The target is a DUF3558 domain-containing protein from Actinophytocola.

Target sequence: MTAAVLGVATLGALVACDSATEGQPKPTETGSQSSETSSEPTTSESEEPEYSLARLCELLSSDEAEELGGSAEGEKGNSLRDGHAICTWENETSLMVGFQEGVTTANVDTGPSITNTPTEIDGLPAVQSLNTDTVVSCDVLVDLPSGRLVHATAGVLSAGEGKYDPCEVANQMANLIIPRVKDQ

Starting nanobody, numbered sequentially along its chain: QVQLVETGGGLVQPGGSLRLSCTASGFTFSDFQMNWVRQAPGKGLEWLSLISADGSKTSYADSVKGRFTISRDNAKNTLYLQMNSLQPDDTAVYFCARGLPPFTVPGALYIKHWGQGTQVTVSS

The predicted pose of the binder on its target:
Amino acid sequence: MTAAVLGVATLGALVACDSATEGQPKPTETGSQSSETSSEPTTSESEEPEYSLARLCELLSSDEAEELGGSAEGEKGNSLRDGHAICTWENETSLMVGFQEGVTTANVDTGPSITNTPTEIDGLPAVQSLNTDTVVSCDVLVDLPSGRLVHATAGVLSAGEGKYDPCEVANQMANLIIPRVKDQ
Amino acid sequence: QVQLVETGGGLVQPGGSLRLSCTASGFTFSDFQMNWVRQAPGKGLEWLSLISADGSKTSYADSVKGRFTISRDNAKNTLYLQMNSLQPDDTAVYFCARGLPPFTVPGALYIKHWGQGTQVTVSS
Repeated sequence: MTAAVLGVATLGALVACDSATEGQPKPTETGSQSSETSSEPTTSESEEPEYSLARLCELLSSDEAEELGGSAEGEKGNSLRDGHAICTWENETSLMVGFQEGVTTANVDTGPSITNTPTEIDGLPAVQSLNTDTVVSCDVLVDLPSGRLVHATAGVLSAGEGKYDPCEVANQMANLIIPRVKDQ
Repeated sequence: QVQLVETGGGLVQPGGSLRLSCTASGFTFSDFQMNWVRQAPGKGLEWLSLISADGSKTSYADSVKGRFTISRDNAKNTLYLQMNSLQPDDTAVYFCARGLPPFTVPGALYIKHWGQGTQVTVSS
């Protein structure tokens, strides 16, 4: 929102992603994809992890996302209000993963259509948050040791009605994702 | 495949009113909350309002509360924004945007699909 957004500078990649998107509210995918080239894998000694919170759409494989009712390929996105990155997989369910800093499971929303249940994912403190407002959805929110909050969300779309339990799906997502990013 | 088309913009005098429409296709409209956002010349995007998937709940930014009314007609796959008491500061391109299913994490308003926009100019 403010200059802090400029932290931008640090992220170059995504956020800055030329997020030209900032000044260009057109959903035109201006192929920031260009020369293939050398996506030379950094197979060097730098030890890039197989999974990373910086690569949210790689946290579930295509098979895993489809098993959970989502699309085979994830789609990158950002929160409008605070800019944090997410990835979504949508088909019969709408799956989402993202993370935030500066908040924890203690900040989870409450309300008459929300049921919060303390739980644990891979030994870490978590909250399962079921929202039965209009589209039933379930978040599993997990506090990482680093102080980051990871959220794994599942909503059941009309095409998936009767086939999925959103909290069961969200818990399955979290159980796949959290071990992959636990130290991050 | 997701398409959102805004119409209804135009030139209006201060104090006037306009009604914007947004026609959706390529997805099940009634599964998603919908939003209006705007971008004034030289400024970033400003969120204005949302409406829940079944239309039963709405929320508004303070800058438009009391003057703008969001509504939807799920049978027509159409989102509306009634704008009253328009002022020059309301001059902007207005976009409708598809939300995601509700989320309980603070500050999480996700918009990855929006239309081409419709211009609203309030000229004194």

All structures and effects on binding described here are computed predictions, not laboratory measurements.

Round 1 makes the binder changes Asp31→Leu + Arg98→His. Asp31, in CDR1, lies against target Leu157 and hydrogen-bonds to Ser158, while Arg98, in CDR3, forms a salt bridge with target Glu90. The pair is predicted to be harmful, and the start remains the reference. The variant cannot be placed reliably. Lost polar contacts are a plausible cause, but neither change can be singled out.

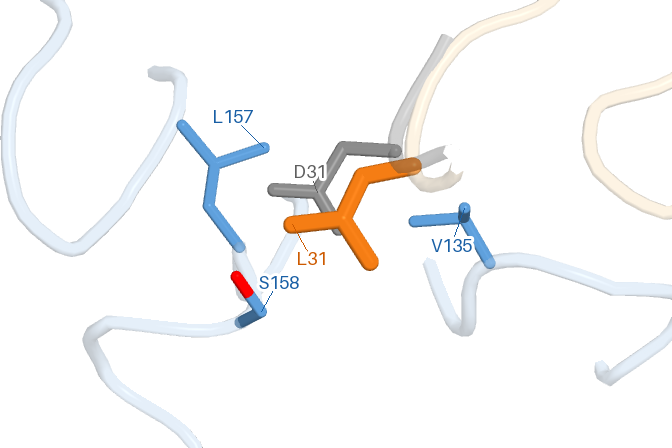
Asp31→Leu overlaid on the earlier pose, with the old side chain gray, the new one orange, and target Val135, Leu157 and Ser158 blue. Dashes in these pictures mark polar contacts in a single prediction; some don't hold up in repeat predictions, and the text doesn't count them.

Round 2 tries Asp54→Tyr in CDR2, where the aspartate rests against target Thr134. Predicted affinity hardly moves, so the reference stays. The binder shifts and the tyrosine finds no lasting partner, suggesting that the old contact matters little.

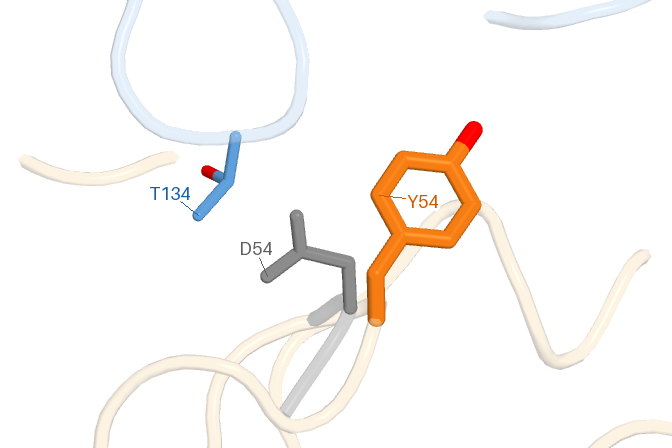
Asp54→Tyr beside target Thr134.

Round 3 reverses a CDR3 charge with Lys112→Asp. The lysine forms salt bridges with target Glu75 and Glu90 and a hydrogen bond to Thr88. The calculation favors the change, and this variant becomes the reference. Asp112 sits near the like charge of target Glu90, while binder His113 gains a hydrogen bond to target Glu75. These contacts do not readily explain the gain.

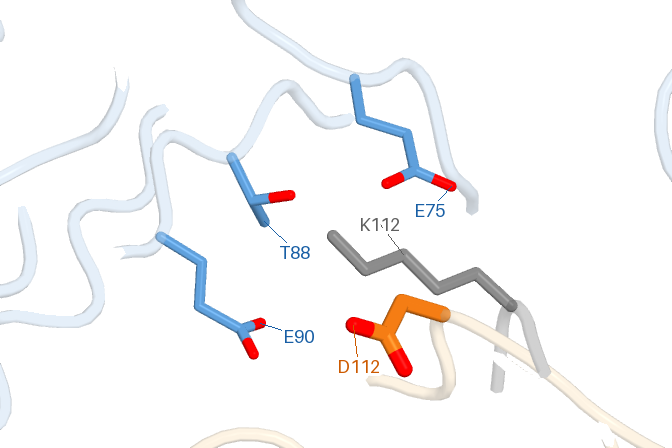
Lys112→Asp among target Glu75, Thr88 and Glu90.

Round 4 returns to the contact with target Thr134 through Asp54→Thr. The change is predicted to be harmless, but is not kept. Like tyrosine, threonine makes no stable contact, so position 54 appears to contribute little.

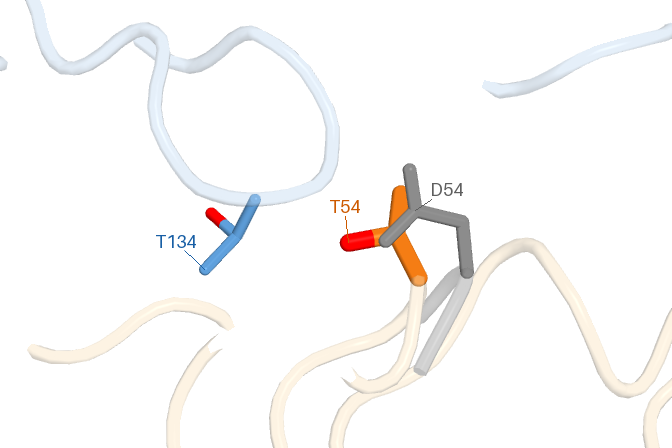
Asp54→Thr beside target Thr134.

In round 5, Leu109→Gly removes a CDR3 side chain that leans on target Leu80, where the two backbones also share a hydrogen bond. Predicted affinity falls. The binder moves, both contacts disappear, and glycine only grazes target Arg81. Its flexibility may loosen the backbone pairing.

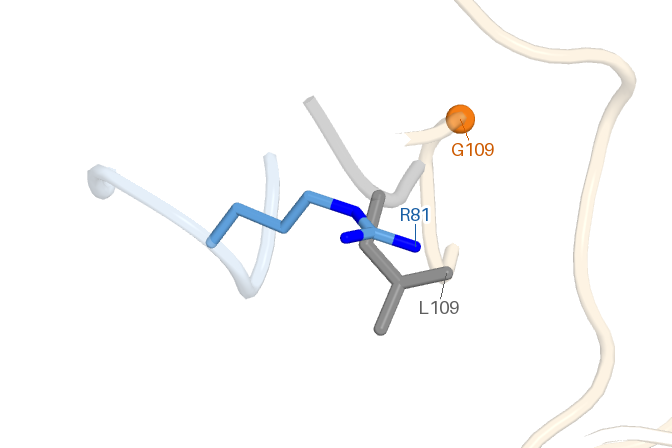
Leu109→Gly near target Arg81, with the old binder overlaid on the new pose.

Round 6 combines Asp31→Ser + Ser52→Gln. Asp31 holds target Leu157 and Ser158, and Ser52, in CDR2, touches target Thr134. The calculation strongly disfavors the pair. In a shifted pose, both new residues merely brush the target loop around Thr134, and binder Lys57 loses its salt bridge to target Asp133. Losing the Ser158 hydrogen bonds may matter, though the larger residue at 52 could also be responsible.

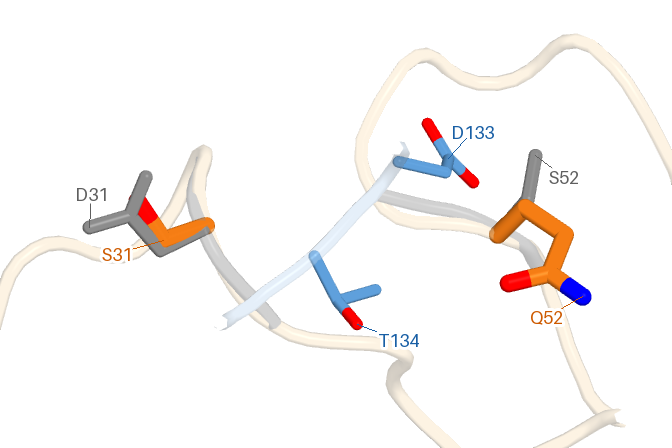
Asp31→Ser + Ser52→Gln near target Asp133 and Thr134, with the old binder overlaid on the new pose.

Round 7 enlarges two CDR3 residues, Pro101→Phe + Val105→Leu. The proline touches target Val135, and the valine meets target Leu141 and Leu149. Predicted affinity is essentially level, and neither change is kept. Leu105 retains the same partners, while Phe101 reaches further across the target, to residues including Ser94, Thr153 and Gly155. A wider contact surface need not improve the prediction.

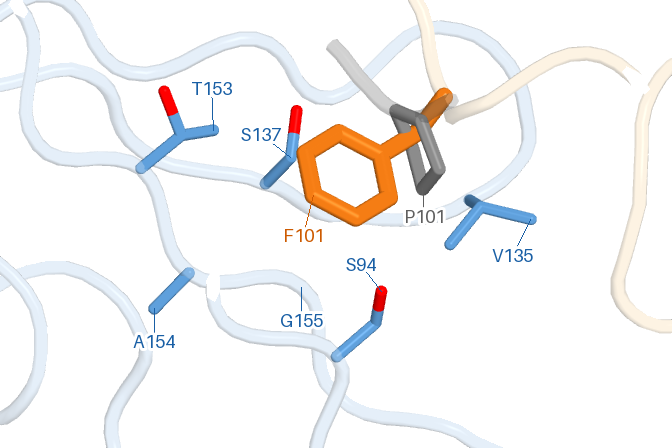
Pro101→Phe with target Ser94, Val135, Ser137 and Thr153 to Gly155.

Round 8 tests Leu100→Val in CDR3, where leucine lies against target Thr88 and Met96. Predicted affinity rises sharply, giving a new reference. Valine keeps only the Thr88 contact, the pose adjusts, and binder Thr104 gives up hydrogen bonds to target Asp109 and Asp139. The contacts alone do not account for the gain; perhaps a shorter side chain lets the loop settle better against the target's strands.

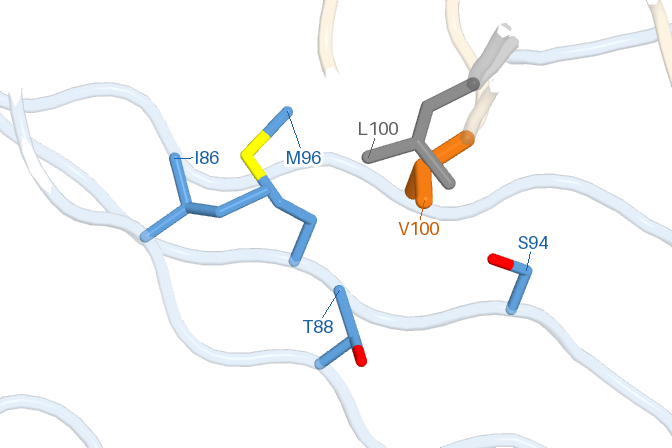
Leu100→Val facing target Ile86, Thr88, Ser94 and Met96.

Round 9 swaps isomers in CDR3 with Ile111→Leu. Isoleucine presses against target Leu80, and its backbone hydrogen-bonds to that of target Asn78. The change is predicted to be very harmful. Leucine scarcely reaches Leu80, the backbone bond is gone, and contacts elsewhere in CDR3 rearrange. Isoleucine branches next to the backbone, which probably supports the extended shape needed to pair with a target strand.

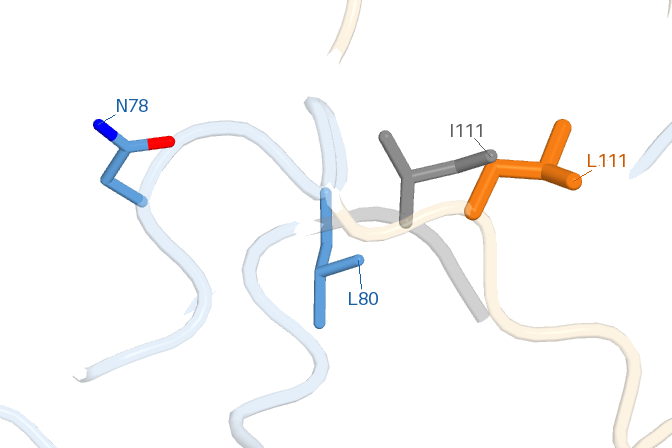
Ile111→Leu beside target Asn78 and Leu80.

Round 10 brings Leu109→Gln, replacing the leucine that meets target Leu80 through both side chain and backbone. The calculation is indifferent, and the reference stands. Glutamine loses the packing but preserves the backbone hydrogen bond despite a shift in pose. Set beside the glycine result, this suggests that the backbone pairing matters more than a hydrophobic side chain.

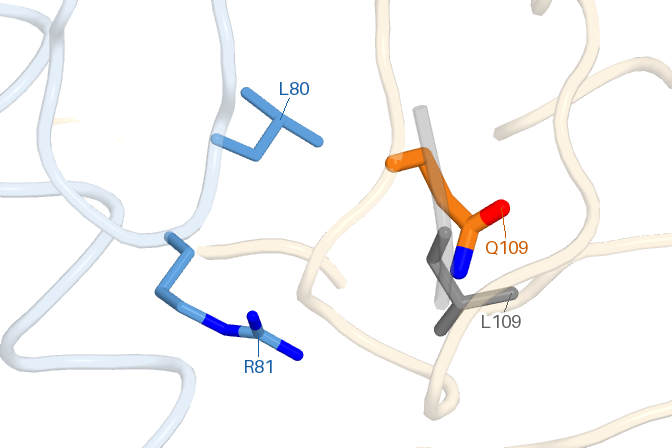
Leu109→Gln beside target Leu80 and Arg81.

Round 11 joins Phe32→Tyr + Ala108→Glu. Phe32, in CDR1, contacts target Glu90 and Leu157, while Ala108, in CDR3, only skims target Arg81. Together they are predicted to be helpful, and both enter the reference. In the adjusted pose, Tyr32 hydrogen-bonds to target Glu90, which loses its salt bridge with binder Arg98. Glu108 forms a salt bridge with target Arg81 and a hydrogen bond to Ser79, although the target's acidic Asp82 is close. Either change, or both, could supply the gain.

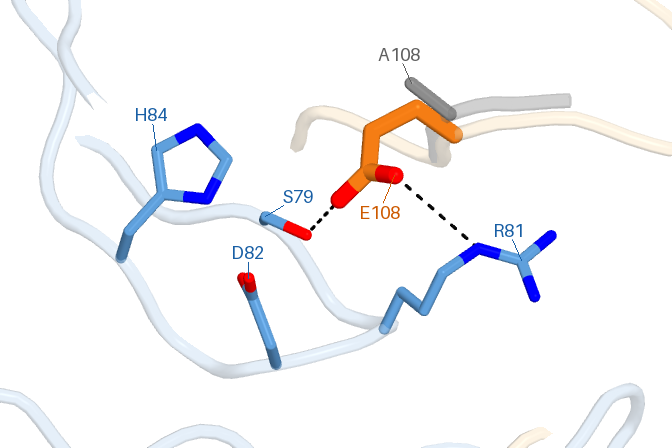
Ala108→Glu among target Ser79, Arg81, Asp82 and His84.

Round 12 makes Pro102→Thr, at a CDR3 proline resting on target Thr153. The calculation disfavors it. Threonine makes only glancing contact with target Met96, Ser137 and Thr153, and its binder neighbors Pro101 and Phe103 lose contacts as the pose moves. The rigid proline ring likely helps to shape this stretch.

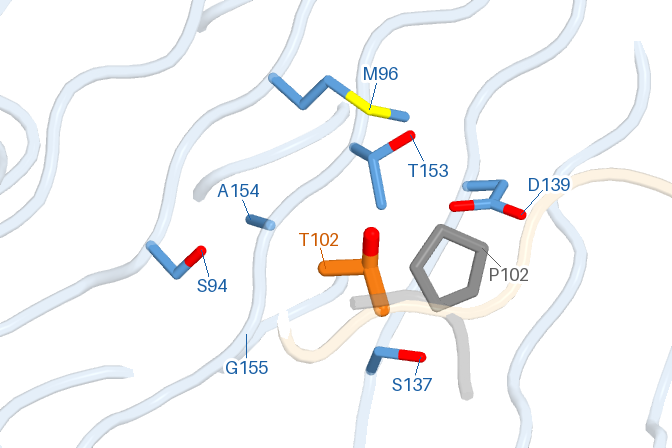
Pro102→Thr with nearby target residues, including Met96, Ser137 and Thr153.

In round 13, Val100→Tyr replaces the valine that sits against target Thr88. Predicted affinity falls steeply. Tyrosine keeps that contact and adds hydrogen bonds along target Ser94 to Met96, but the binder shifts, and its Pro101 and Phe103 lose their packing. As with leucine, bulk here seems to interfere with the seating of the loop.

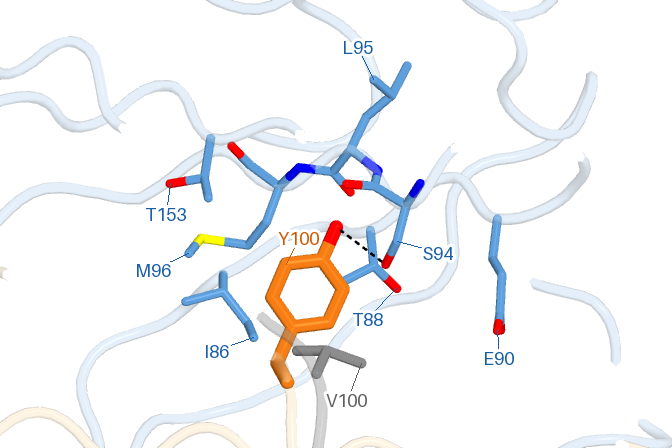
Val100→Tyr with nearby target residues, including Thr88, Ser94, Leu95 and Met96.

Round 14 applies Tyr110→Ser to a CDR3 residue nestled among target Ser79, His84, Ile86, Met96 and His151. This is predicted to be severely harmful. No dependable pose emerges, so new contacts cannot be assigned. Serine is presumably too small to cover the patch that the ring occupies.

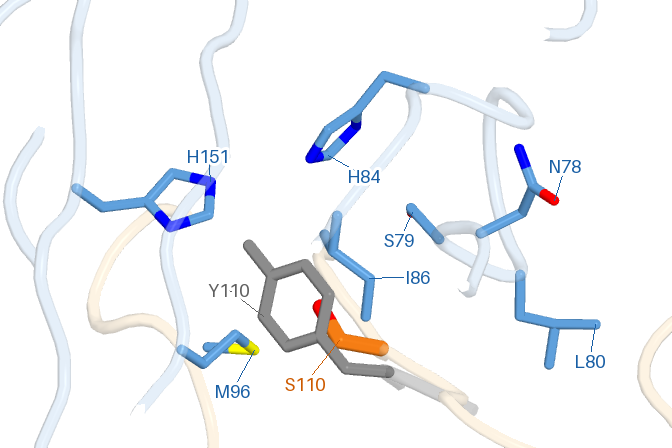
Tyr110→Ser with nearby target residues, including Ser79, His84, Ile86, Met96 and His151.

Round 15 pairs Asp31→Asn + Pro101→Gln. Asp31 still engages target Leu157 and Ser158, and Pro101 now lies on target Ser94 and Gly155. The variant is heavily disfavored by the calculation, and its placement is uncertain. The cause could be the lost charge at 31, the lost rigidity at 101, or both.

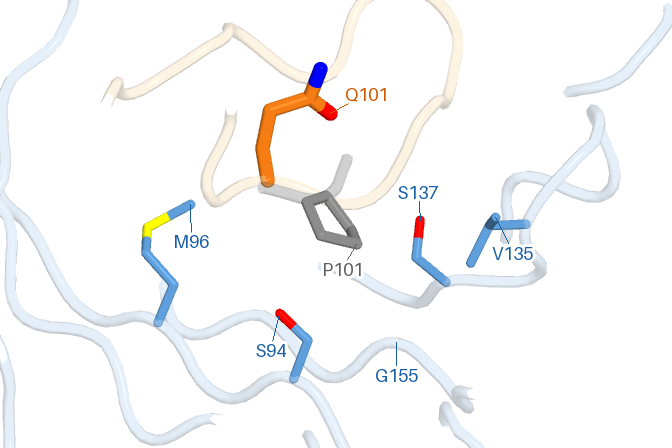
Pro101→Gln overlaid on the earlier pose, near target Ser94, Met96, Val135, Ser137 and Gly155.

Round 16 adds one methylene group with Asp112→Glu. The aspartate touches and hydrogen-bonds to target Thr88, close to Glu90. Predicted affinity falls by a wide margin. Glutamate keeps the hydrogen bond but lies near both target Glu75 and Glu90, and binder Val100 leaves target Thr88 as the pose shifts. Repulsion may contribute, but since lysine also fares worse than aspartate, short length may matter more than charge.

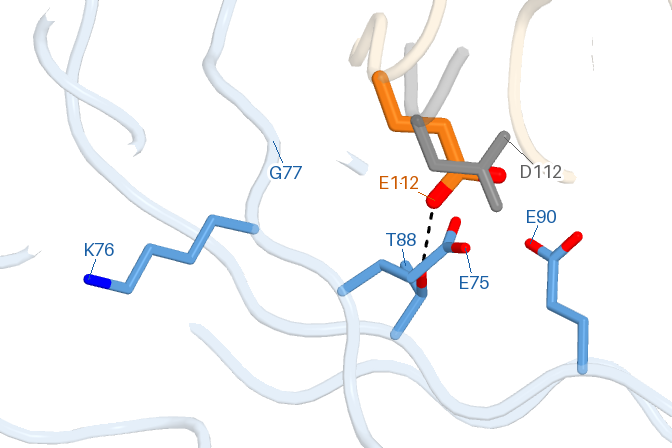
Asp112→Glu among target Glu75, Lys76, Gly77, Thr88 and Glu90.

The best design overall is the reference from round 11, carrying Phe32→Tyr + Leu100→Val + Ala108→Glu + Lys112→Asp. Its predicted affinity is far above that of the start, and its interface is modelled with confidence.

Final sequence: QVQLVETGGGLVQPGGSLRLSCTASGFTFSDYQMNWVRQAPGKGLEWLSLISADGSKTSYADSVKGRFTISRDNAKNTLYLQMNSLQPDDTAVYFCARGVPPFTVPGELYIDHWGQGTQVTVSS

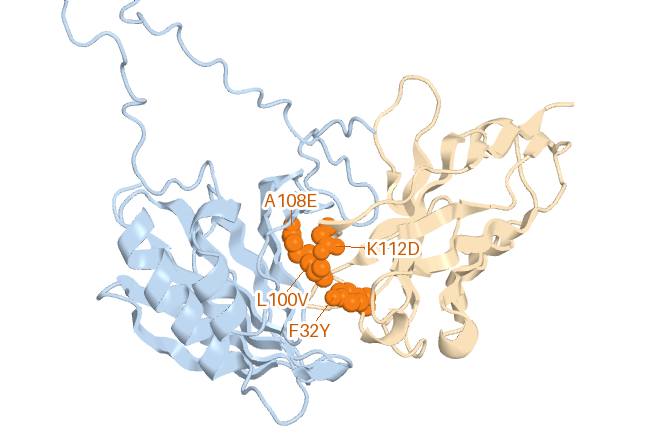
The final complex, with the target pale blue, the binder pale orange, and side chains that differ from the start as orange spheres.

Against this target, the predictions favor a binder whose CDR3 pairs its backbone with target Asn78 and Leu80. That stretch does best with isoleucine at 111, a large aromatic tyrosine at 110, and a residue at 109 that preserves the pairing, such as leucine or glutamine. Beside target Thr88, compact side chains are preferred: valine at 100 and aspartate at 112. Proline at 102 suits the surface at target Thr153.

Among the polar contacts, binder Tyr32 and Glu108 are favored as a pair, facing target Glu90 and Arg81 respectively. Binder Asp31 is worth keeping against target Ser158, although it is only ever replaced alongside another change. Position 54 looks tolerant, and enlarging 101 and 105 together brings no predicted benefit. The calculations argue against bulk at 100, longer charged side chains at 112, threonine at 102, glycine at 109, serine at 110 and even the seemingly conservative leucine at 111.